# Nanobody substitutions against a VapC family toxin

The target is a bacterial VapC family toxin of a type II toxin-antitoxin system: MIVLDTNVVSELMHAEPDVHVVSWLDAQQASTLCITAVTAAELFYGVERMASGKRRMRIASAIADMLEFDFADRVLPFDVSSSLEYGRIVGQREQLGHRIGMADAMIAATALSTGASLFATRNTKDFTDTDLRLVNPWISA

The starting nanobody, numbered sequentially rather than by an antibody scheme: EVQLVESGGGLVQAGESLRLSCAASGSLSDYRSVGWYRQPPGKQREGVAAIDSRGSIKYAESVKGRFAISKANAKNTVYLQMNSLRPEDTAVYYCKVEILFRSYWGQGTQVTVSS

Modelled complex:
Amino acid sequence: MIVLDTNVVSELMHAEPDVHVVSWLDAQQASTLCITAVTAAELFYGVERMASGKRRMRIASAIADMLEFDFADRVLPFDVSSSLEYGRIVGQREQLGHRIGMADAMIAATALSTGASLFATRNTKDFTDTDLRLVNPWISA
Amino acid sequence: EVQLVESGGGLVQAGESLRLSCAASGSLSDYRSVGWYRQPPGKQREGVAAIDSRGSIKYAESVKGRFAISKANAKNTVYLQMNSLRPEDTAVYYCKVEILFRSYWGQGTQVTVSS
């Protein structure tokens, strides 16, 4: 199971996504790819910040379709198990003097609590010391 | 990396049947949607039939009751059974799959229906 960070999903929404990201994703079994509910929330928040109009509606529909059809049973919730991992991650990073944003910590905690074998993100530095195995699709493939 | 190969096209007379096949290099169960499109001579490409990841099937109005789409996940193959063919069904038929905001197309197979 591979959890995708928000920036990986956002890249795929571009008209011409980075070829390394596409190549990396094409090498994976799609059934092993997951996102978190926090990533879904971040994507919809991004839509709400857009000016009203046809473009905003199309992007909102594309995100909704992705959740329903691409990630049907693979949108991972932030639950009690995730909450335990959240406390550990934030506490350990604060102890090291390395702050982590709430959304990033919730995504990492969800990936850990669900037993993700790999976490894909552009910003691997933001997730150090979280016990996740990290990959940056922009430079791995 | 995703590759699609269509086969089964040809020349047939009106009223006859033809079965198209599309072999995919990846697992069909991984795609959000698999389907068939066609491009009639001098016209734009149009949707014919599709199956989504929930198993829901859609057909273009012009082919309902005559065409049937199916897939065999074990063979990574999508089929289009075309019955009661008409001259207006003459087109290049393309297989298409969709995954994560991306679409992949086959090279196409020609179907010609003479009266």
């Amino acid at each position: 199971m591979i959890v995708l960070d928000t920036n990986v999903v956002s890249e795929l929404m571009h008209a011409e996504p980075d070829v390394h990201v596409v190549s990396w994703l094409d090498a994976q079994q799609a059934s092993t790819l997951c996102i978190t509910a926090v990533t879904a929330a971040e994507l919809f928040y991004g839509v709400e910040r857009m000016a009203s109009g046809k473009r905003r509606m199309r992007i909102a529909s594309a995100i909704a379709d992705m959740l329903e059809f691409d990630f049907a049973d693979r949108v991972l919730p932030f639950d009690v198990s995730s909450s335990l991992e959240y406390g550990r991650i934030v506490g350990q990073r604060e102890q090291l003097g390395h702050r982590i944003g709430m959304a990033d910590a919730m995504i990492a905690a969800t990936a850990l609590s669900t037993g993700a074998s790999l976490f894909a993100t552009r910003n691997t530095k933001d997730f150090t010391d979280t016990d996740l195995r990290l990959v940056n699709p922009w430079i791995s493939a | 990396e995703v590759q699609l190969v269509e086969s089964g096209g040809g020349l047939v007379q009106a009223g006859e049947s033809l079965r198209l096949s599309c072999a995919a290099s990846g697992s069909l169960s991984d795609y959000r949607s698999v389907g068939w499109y066609r491009q009639p001579p001098g016209k734009q490409r149009e949707g014919v039939a599709a199956i989504d990841s929930r198993g829901s099937i859609k057909y273009a109005e012009s082919v309902k009751g005559r065409f049937a789409i199916s897939k065999a996940n074990a063979k990574n193959t999508v089929y289009l059974q075309m019955n009661s063919l008409r001259p207006e069904d003459t087109a290049v038929y393309y297989c298409k799959v969709e995954i994560l905001f991306r679409s992949y197309w086959g090279q196409g197979t020609q179907v010609t229906v003479s009266s």

All structures and outcomes here are computed predictions, with no laboratory measurement behind them.

## Asp30Ser

All told, the Asp30Ser variant is predicted to bind the target about as well as the starting design. In the binder's CDR1, Asp30 rests against target Ala30. Serine keeps that contact, also touches target Ser31 and hydrogen-bonds to its backbone. The added contacts bring no clear benefit, and the starting design remains the current lead.

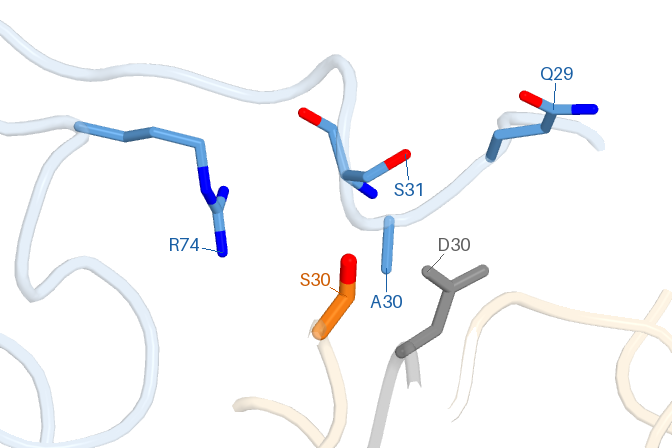
Asp30Ser near target Ala30 and Ser31, with the old side chain in gray, the new one in orange and target residues in blue. The close-ups each come from a single predicted structure, whose polar contacts are dashed; the text follows the consensus of the predictions, so the two can differ.

## Ser53Leu/Arg54Ile

According to the prediction, Ser53Leu/Arg54Ile makes the binder worse at holding the target. In CDR2, Ser53 hydrogen-bonds to the backbone of target Phe69, while Arg54 lies against Phe69 and forms a salt bridge with target Glu68. Hydrocarbon side chains can make neither polar interaction, a plausible cause, although the variant has no reliable pose to inspect.

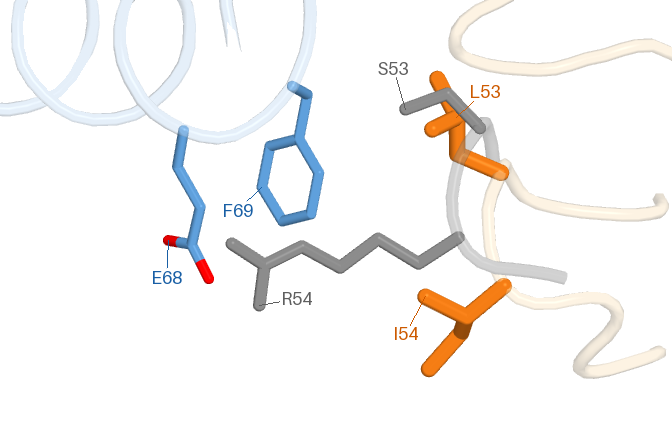
Ser53Leu/Arg54Ile beside target Glu68 and Phe69.

## Ser53Ile/Leu100Phe/Arg102Lys

The Ser53Ile/Leu100Phe/Arg102Lys variant loses predicted affinity. Isoleucine lacks the hydrogen-bonding hydroxyl of Ser53. In CDR3, Leu100 sits against target Leu12, Asp70 and Phe71, and Arg102 against target Val22. The new side chains cannot be placed with confidence, and the loss cannot be assigned to any one of them.

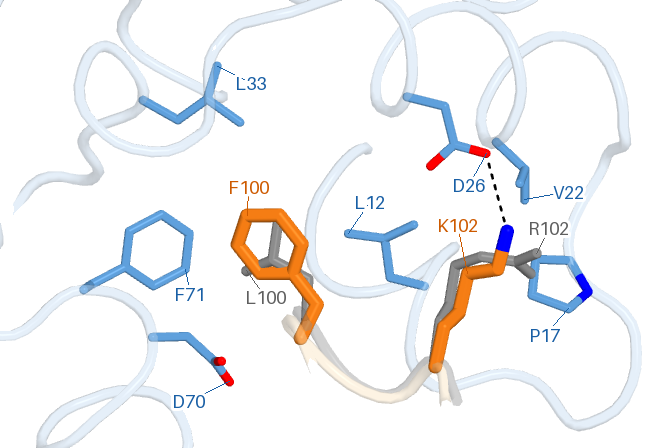
Leu100Phe and Arg102Lys with target residues including Leu12, Val22, Asp70 and Phe71.

## Asp52Gln/Arg54Phe/Arg102Glu

Overall, the Asp52Gln/Arg54Phe/Arg102Glu variant is expected to bind much more weakly. In the current lead, CDR2 residue Asp52 touches target Phe69. Replacing Arg54 removes the partner of target Glu68, and Arg102Glu puts a negative charge near target Asp26. Poorer charge matching on this acidic surface may be responsible, but the pose is too uncertain to tell.

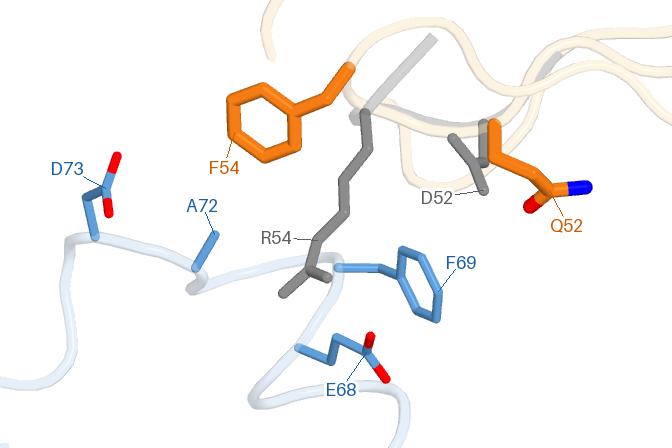
Arg54Phe and Asp52Gln, laid onto the current lead's pose, near target Glu68 and Phe69.

## Arg32Met/Asp52Val

In the model, Arg32Met/Asp52Val makes the binder far worse at holding the target. Arg32, in CDR1, forms salt bridges with target Asp65 and Asp70 and leans on Phe69. Methionine offers length without charge, while valine puts a branched, nonpolar group where Asp52 meets Phe69. Either could contribute, and no dependable pose emerges.

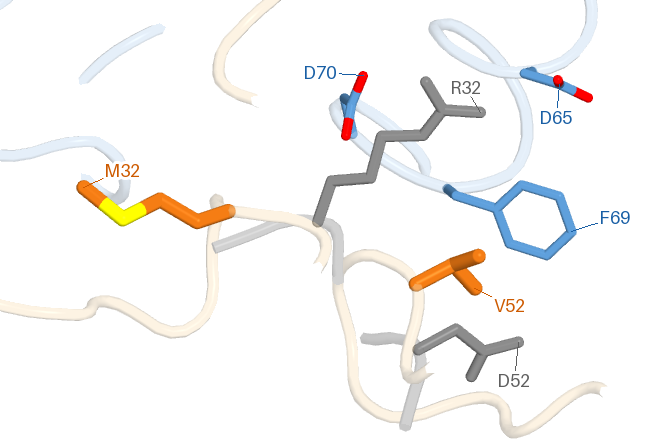
Arg32Met/Asp52Val with target Asp65, Phe69 and Asp70.

## Asp30Gly/Arg32Tyr/Tyr104Asn

The Asp30Gly/Arg32Tyr/Tyr104Asn variant suffers a large drop in computed affinity. Glycine may loosen CDR1, and tyrosine cannot replace the charge of Arg32. In CDR3, asparagine may be too short to keep Tyr104's hydrogen bond to target Asp26. With the binding geometry unresolved, these explanations remain inferences.

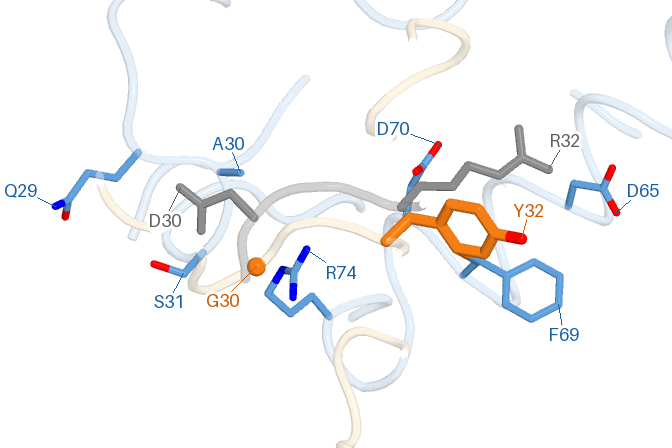
Arg32Tyr and Asp30Gly near target Ala30, Ser31, Asp65 and Asp70.

## Arg32Lys

All told, the Arg32Lys variant is predicted to bind about the same as the current lead. Lysine still lies against target Phe69 and Asp70, but makes neither of arginine's salt bridges. Those particular pairings therefore seem dispensable, and a long, positive side chain near the acids may be enough. Arg32 stays.

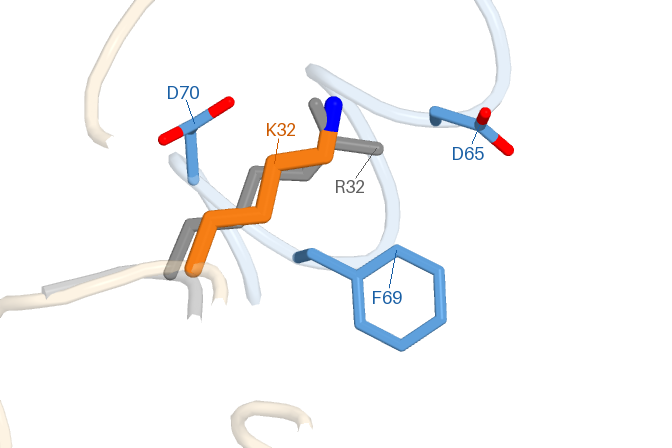
Arg32Lys facing target Asp65, Phe69 and Asp70.

## Phe101Pro

According to the prediction, Phe101Pro leaves the binder far less able to hold the target. Phe101, in CDR3, covers a hydrophobic patch formed by the target's helical residues Leu12, Met13, Ala62 and Met66. Proline has little reach and constrains the backbone. This single substitution leaves no trustworthy pose, perhaps through lost packing, a distorted loop or both.

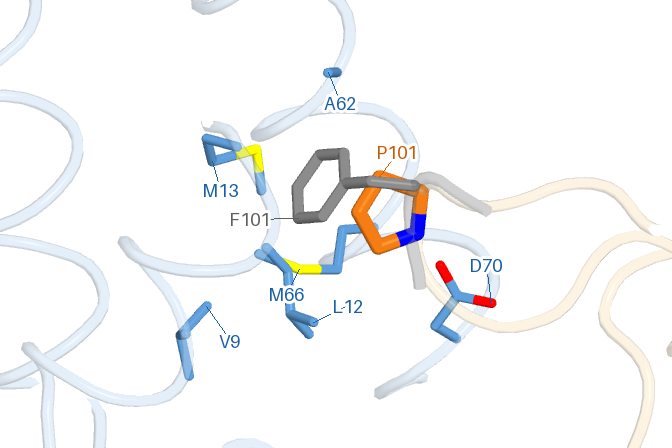
Phe101Pro among target Leu12, Met13, Ala62 and Met66.

## Ser53Asn

The Ser53Asn variant gains predicted affinity and becomes the current lead. Like serine, asparagine hydrogen-bonds to the backbone of target Phe69. Its longer amide side chain may make that bond with better geometry, although the contacts alone do not explain the gain.

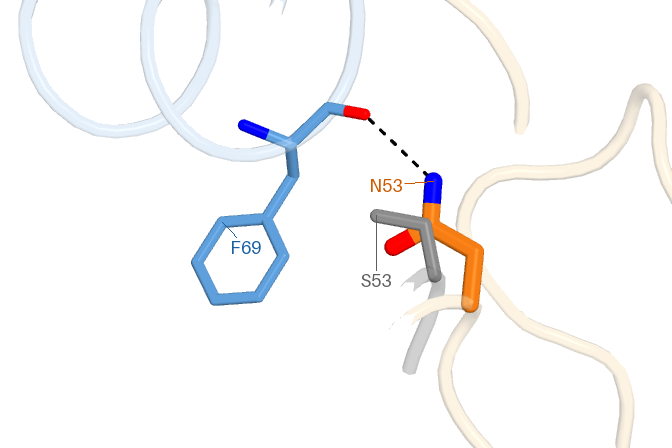
Ser53Asn beside target Phe69.

## Arg54Lys/Leu100Phe

Taken together, Arg54Lys/Leu100Phe gives stronger predicted binding and is carried forward. In the Asn53 design, Arg54 touches only target Phe69, whereas lysine also reaches Glu68. Phe100 keeps leucine's contacts with target Asp70 and Phe71, including the backbone hydrogen bond to Asp70, and trades Leu12 for Leu25, Ala30 and Leu33.

Elsewhere, binder Asp30, Ile99 and Tyr104 gain packing, while Arg32 loses its salt bridge to target Asp65. Broader hydrophobic coverage may help, but neither substitution is tested alone. Phe100 also appeared in the weaker Ser53Ile/Leu100Phe/Arg102Lys variant, showing how little a combined result says about each part.

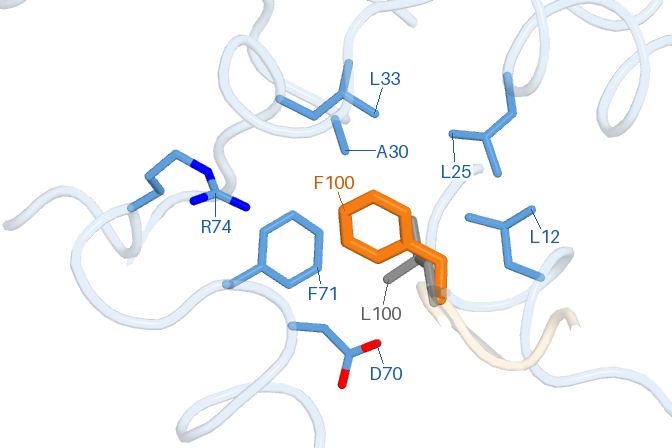
Leu100Phe with target residues including Leu25, Ala30, Leu33 and Phe71.

## Phe101Lys/Arg102Ser

By the prediction, Phe101Lys/Arg102Ser makes the binder much worse at holding the target. Lysine brings a charge to the hydrophobic patch under Phe101, where burying it would be costly. Serine gives up the reach and charge of Arg102, which in the current lead touches target Val22 and pairs with Asp26. Both are plausible causes, but the variant's placement is uncertain.

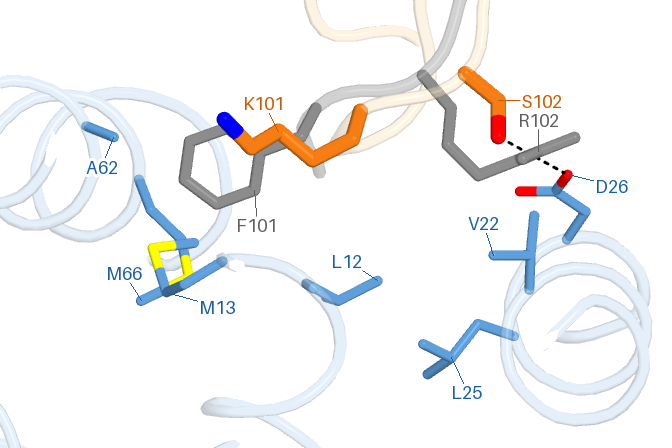
Phe101Lys/Arg102Ser near target Leu12, Met13, Val22, Asp26 and Met66.

## Arg32Tyr/Asn53Asp

The Arg32Tyr/Asn53Asp variant loses a great deal of modelled affinity. Tyrosine removes the positive charge paired with target Asp70. Aspartate resembles Asn53 in shape, but cannot ordinarily donate a hydrogen bond and adds negative charge near target Glu68 and Asp70. Electrostatic mismatch is a reasonable inference, though no pose is firm enough to confirm it.

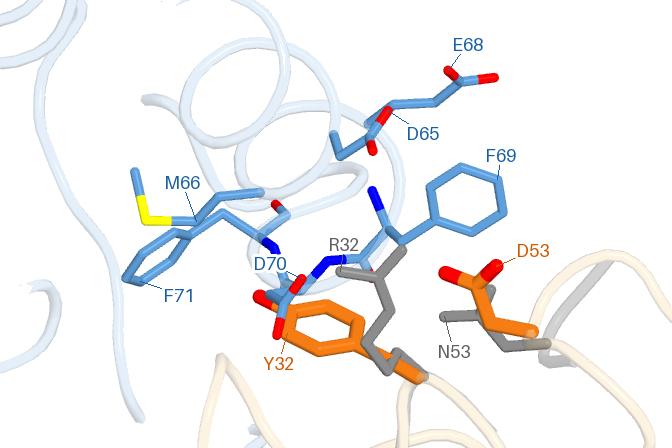
Arg32Tyr/Asn53Asp, laid onto the current lead's pose, near target Glu68, Phe69 and Asp70.

## Ser29Ile/Tyr31Phe/Lys58Glu

On balance, the Ser29Ile/Tyr31Phe/Lys58Glu variant is predicted to bind more weakly. Positions 29 and 31 in CDR1 and 58 in CDR2 make no consistent target contact before or after substitution. Yet binder Asp30 loses its packing against target Ser31, and binder Ile99 against target Asp70. The effect is probably indirect, through loop shape or overall charge.

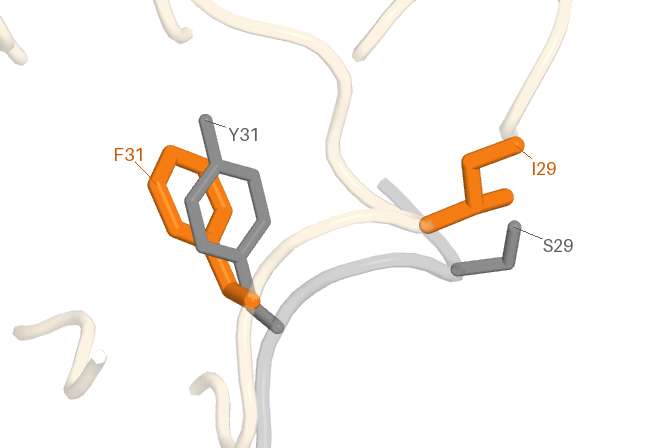
Ser29Ile and Tyr31Phe, with no target residue close enough to be drawn.

## Asp30Gln/Asn53Leu

According to the prediction, Asp30Gln/Asn53Leu greatly weakens the binder's hold on the target. Asp30 hydrogen-bonds to target Ser31 in the current lead, whereas glutamine only grazes Ala30 and Ser31. Leu53 rests on target Phe69 without the hydrogen bond to its backbone, and binder Lys54 loses contact with target Glu68. Nonpolar contact seems a poor replacement for these polar anchors, though their separate contributions are unknown.

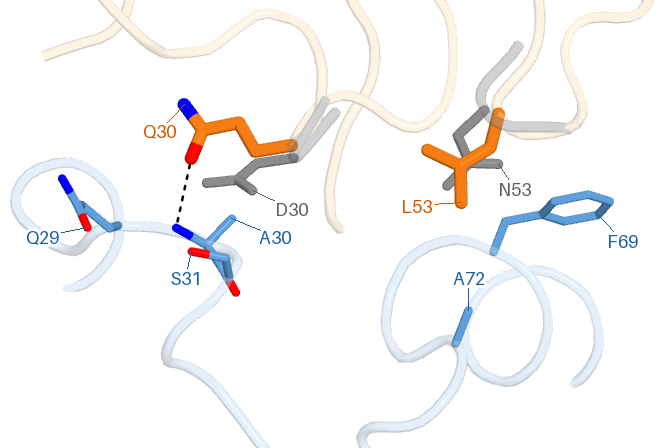
Asp30Gln/Asn53Leu near target Ala30, Ser31 and Phe69.

## Ser27Tyr/Phe100Leu/Phe101Leu

The Ser27Tyr/Phe100Leu/Phe101Leu variant gains predicted affinity and becomes the current lead. In CDR1, Tyr27 reaches target Gln29, where serine had no lasting contact. Position 100 returns to leucine, exchanging target Leu25, Ala30 and Leu33 for Met66 while keeping Asp70, Phe71 and the backbone hydrogen bond. Leu101 holds target Ala62 and Met66 but leaves Leu12 and Met13.

Binder Arg32 switches its salt bridge from target Asp70 to Asp65, and binder Ile99 and Tyr104 lose some packing. The smaller leucines may seat CDR3 better, or Tyr27 may supply the gain. The contacts cannot distinguish these possibilities.

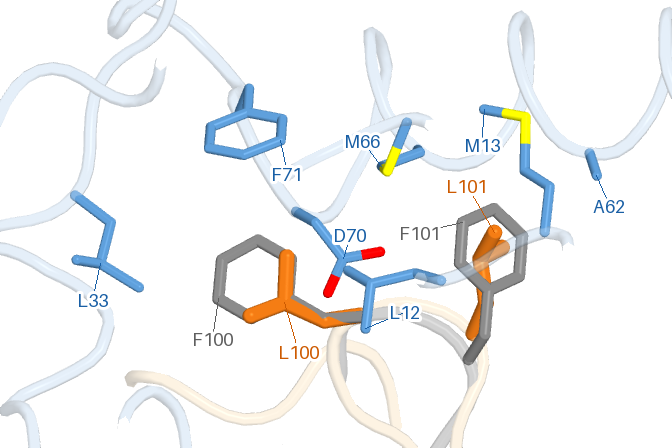
Phe100Leu and Phe101Leu with target residues including Ala62, Met66, Asp70 and Phe71.

## The resulting design

This last variant is the best overall, differing from the start by Ser27Tyr/Ser53Asn/Arg54Lys/Phe101Leu. It is predicted to bind far better than the starting nanobody, although confidence in its modelled interface is only moderate.

Its sequence is: EVQLVESGGGLVQAGESLRLSCAASGYLSDYRSVGWYRQPPGKQREGVAAIDNKGSIKYAESVKGRFAISKANAKNTVYLQMNSLRPEDTAVYYCKVEILLRSYWGQGTQVTVSS

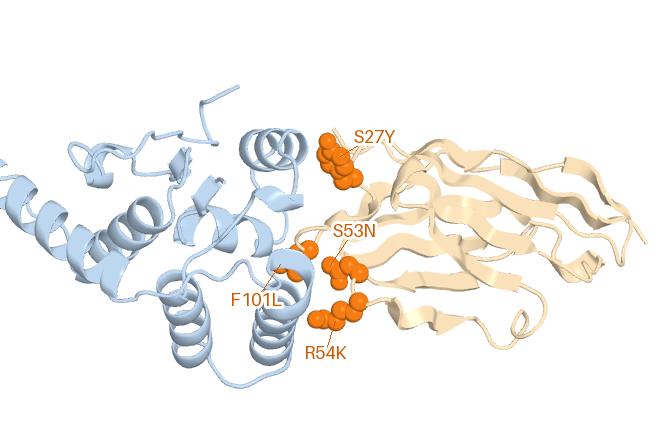
The final complex, with the target in pale blue, the binder in pale orange and side chains that differ from the start as orange spheres.

## What the target wants from a binder

The predictions favor hydrophobic side chains at binder positions 100 and 101, against target Ala62, Met66 and Phe71, with a backbone hydrogen bond from position 100 to target Asp70. Leucine and phenylalanine each appear at both positions in improved designs, so bigger is not necessarily better.

Along the target's acidic stretch from Asp65 to Asp70, they favor arginine or lysine at binder positions 32 and 54, and a neutral hydrogen-bonding side chain at 53 for the Phe69 backbone. Ser53Asn is the only improvement isolated to one substitution. At the edges, the best design keeps Asp52 on target Phe69, Arg102 on Val22 and Tyr104 bonded to Asp26, and adds Tyr27 on Gln29. Position 30 accepts aspartate or serine beside target Ala30 and Ser31.

The clearest thing to avoid is proline at 101. On the weaker evidence of combined substitutions, the predictions also disfavor a charge at 101, hydrophobic or acidic residues at 53, and removing the positive charge at 32, 54 or 102.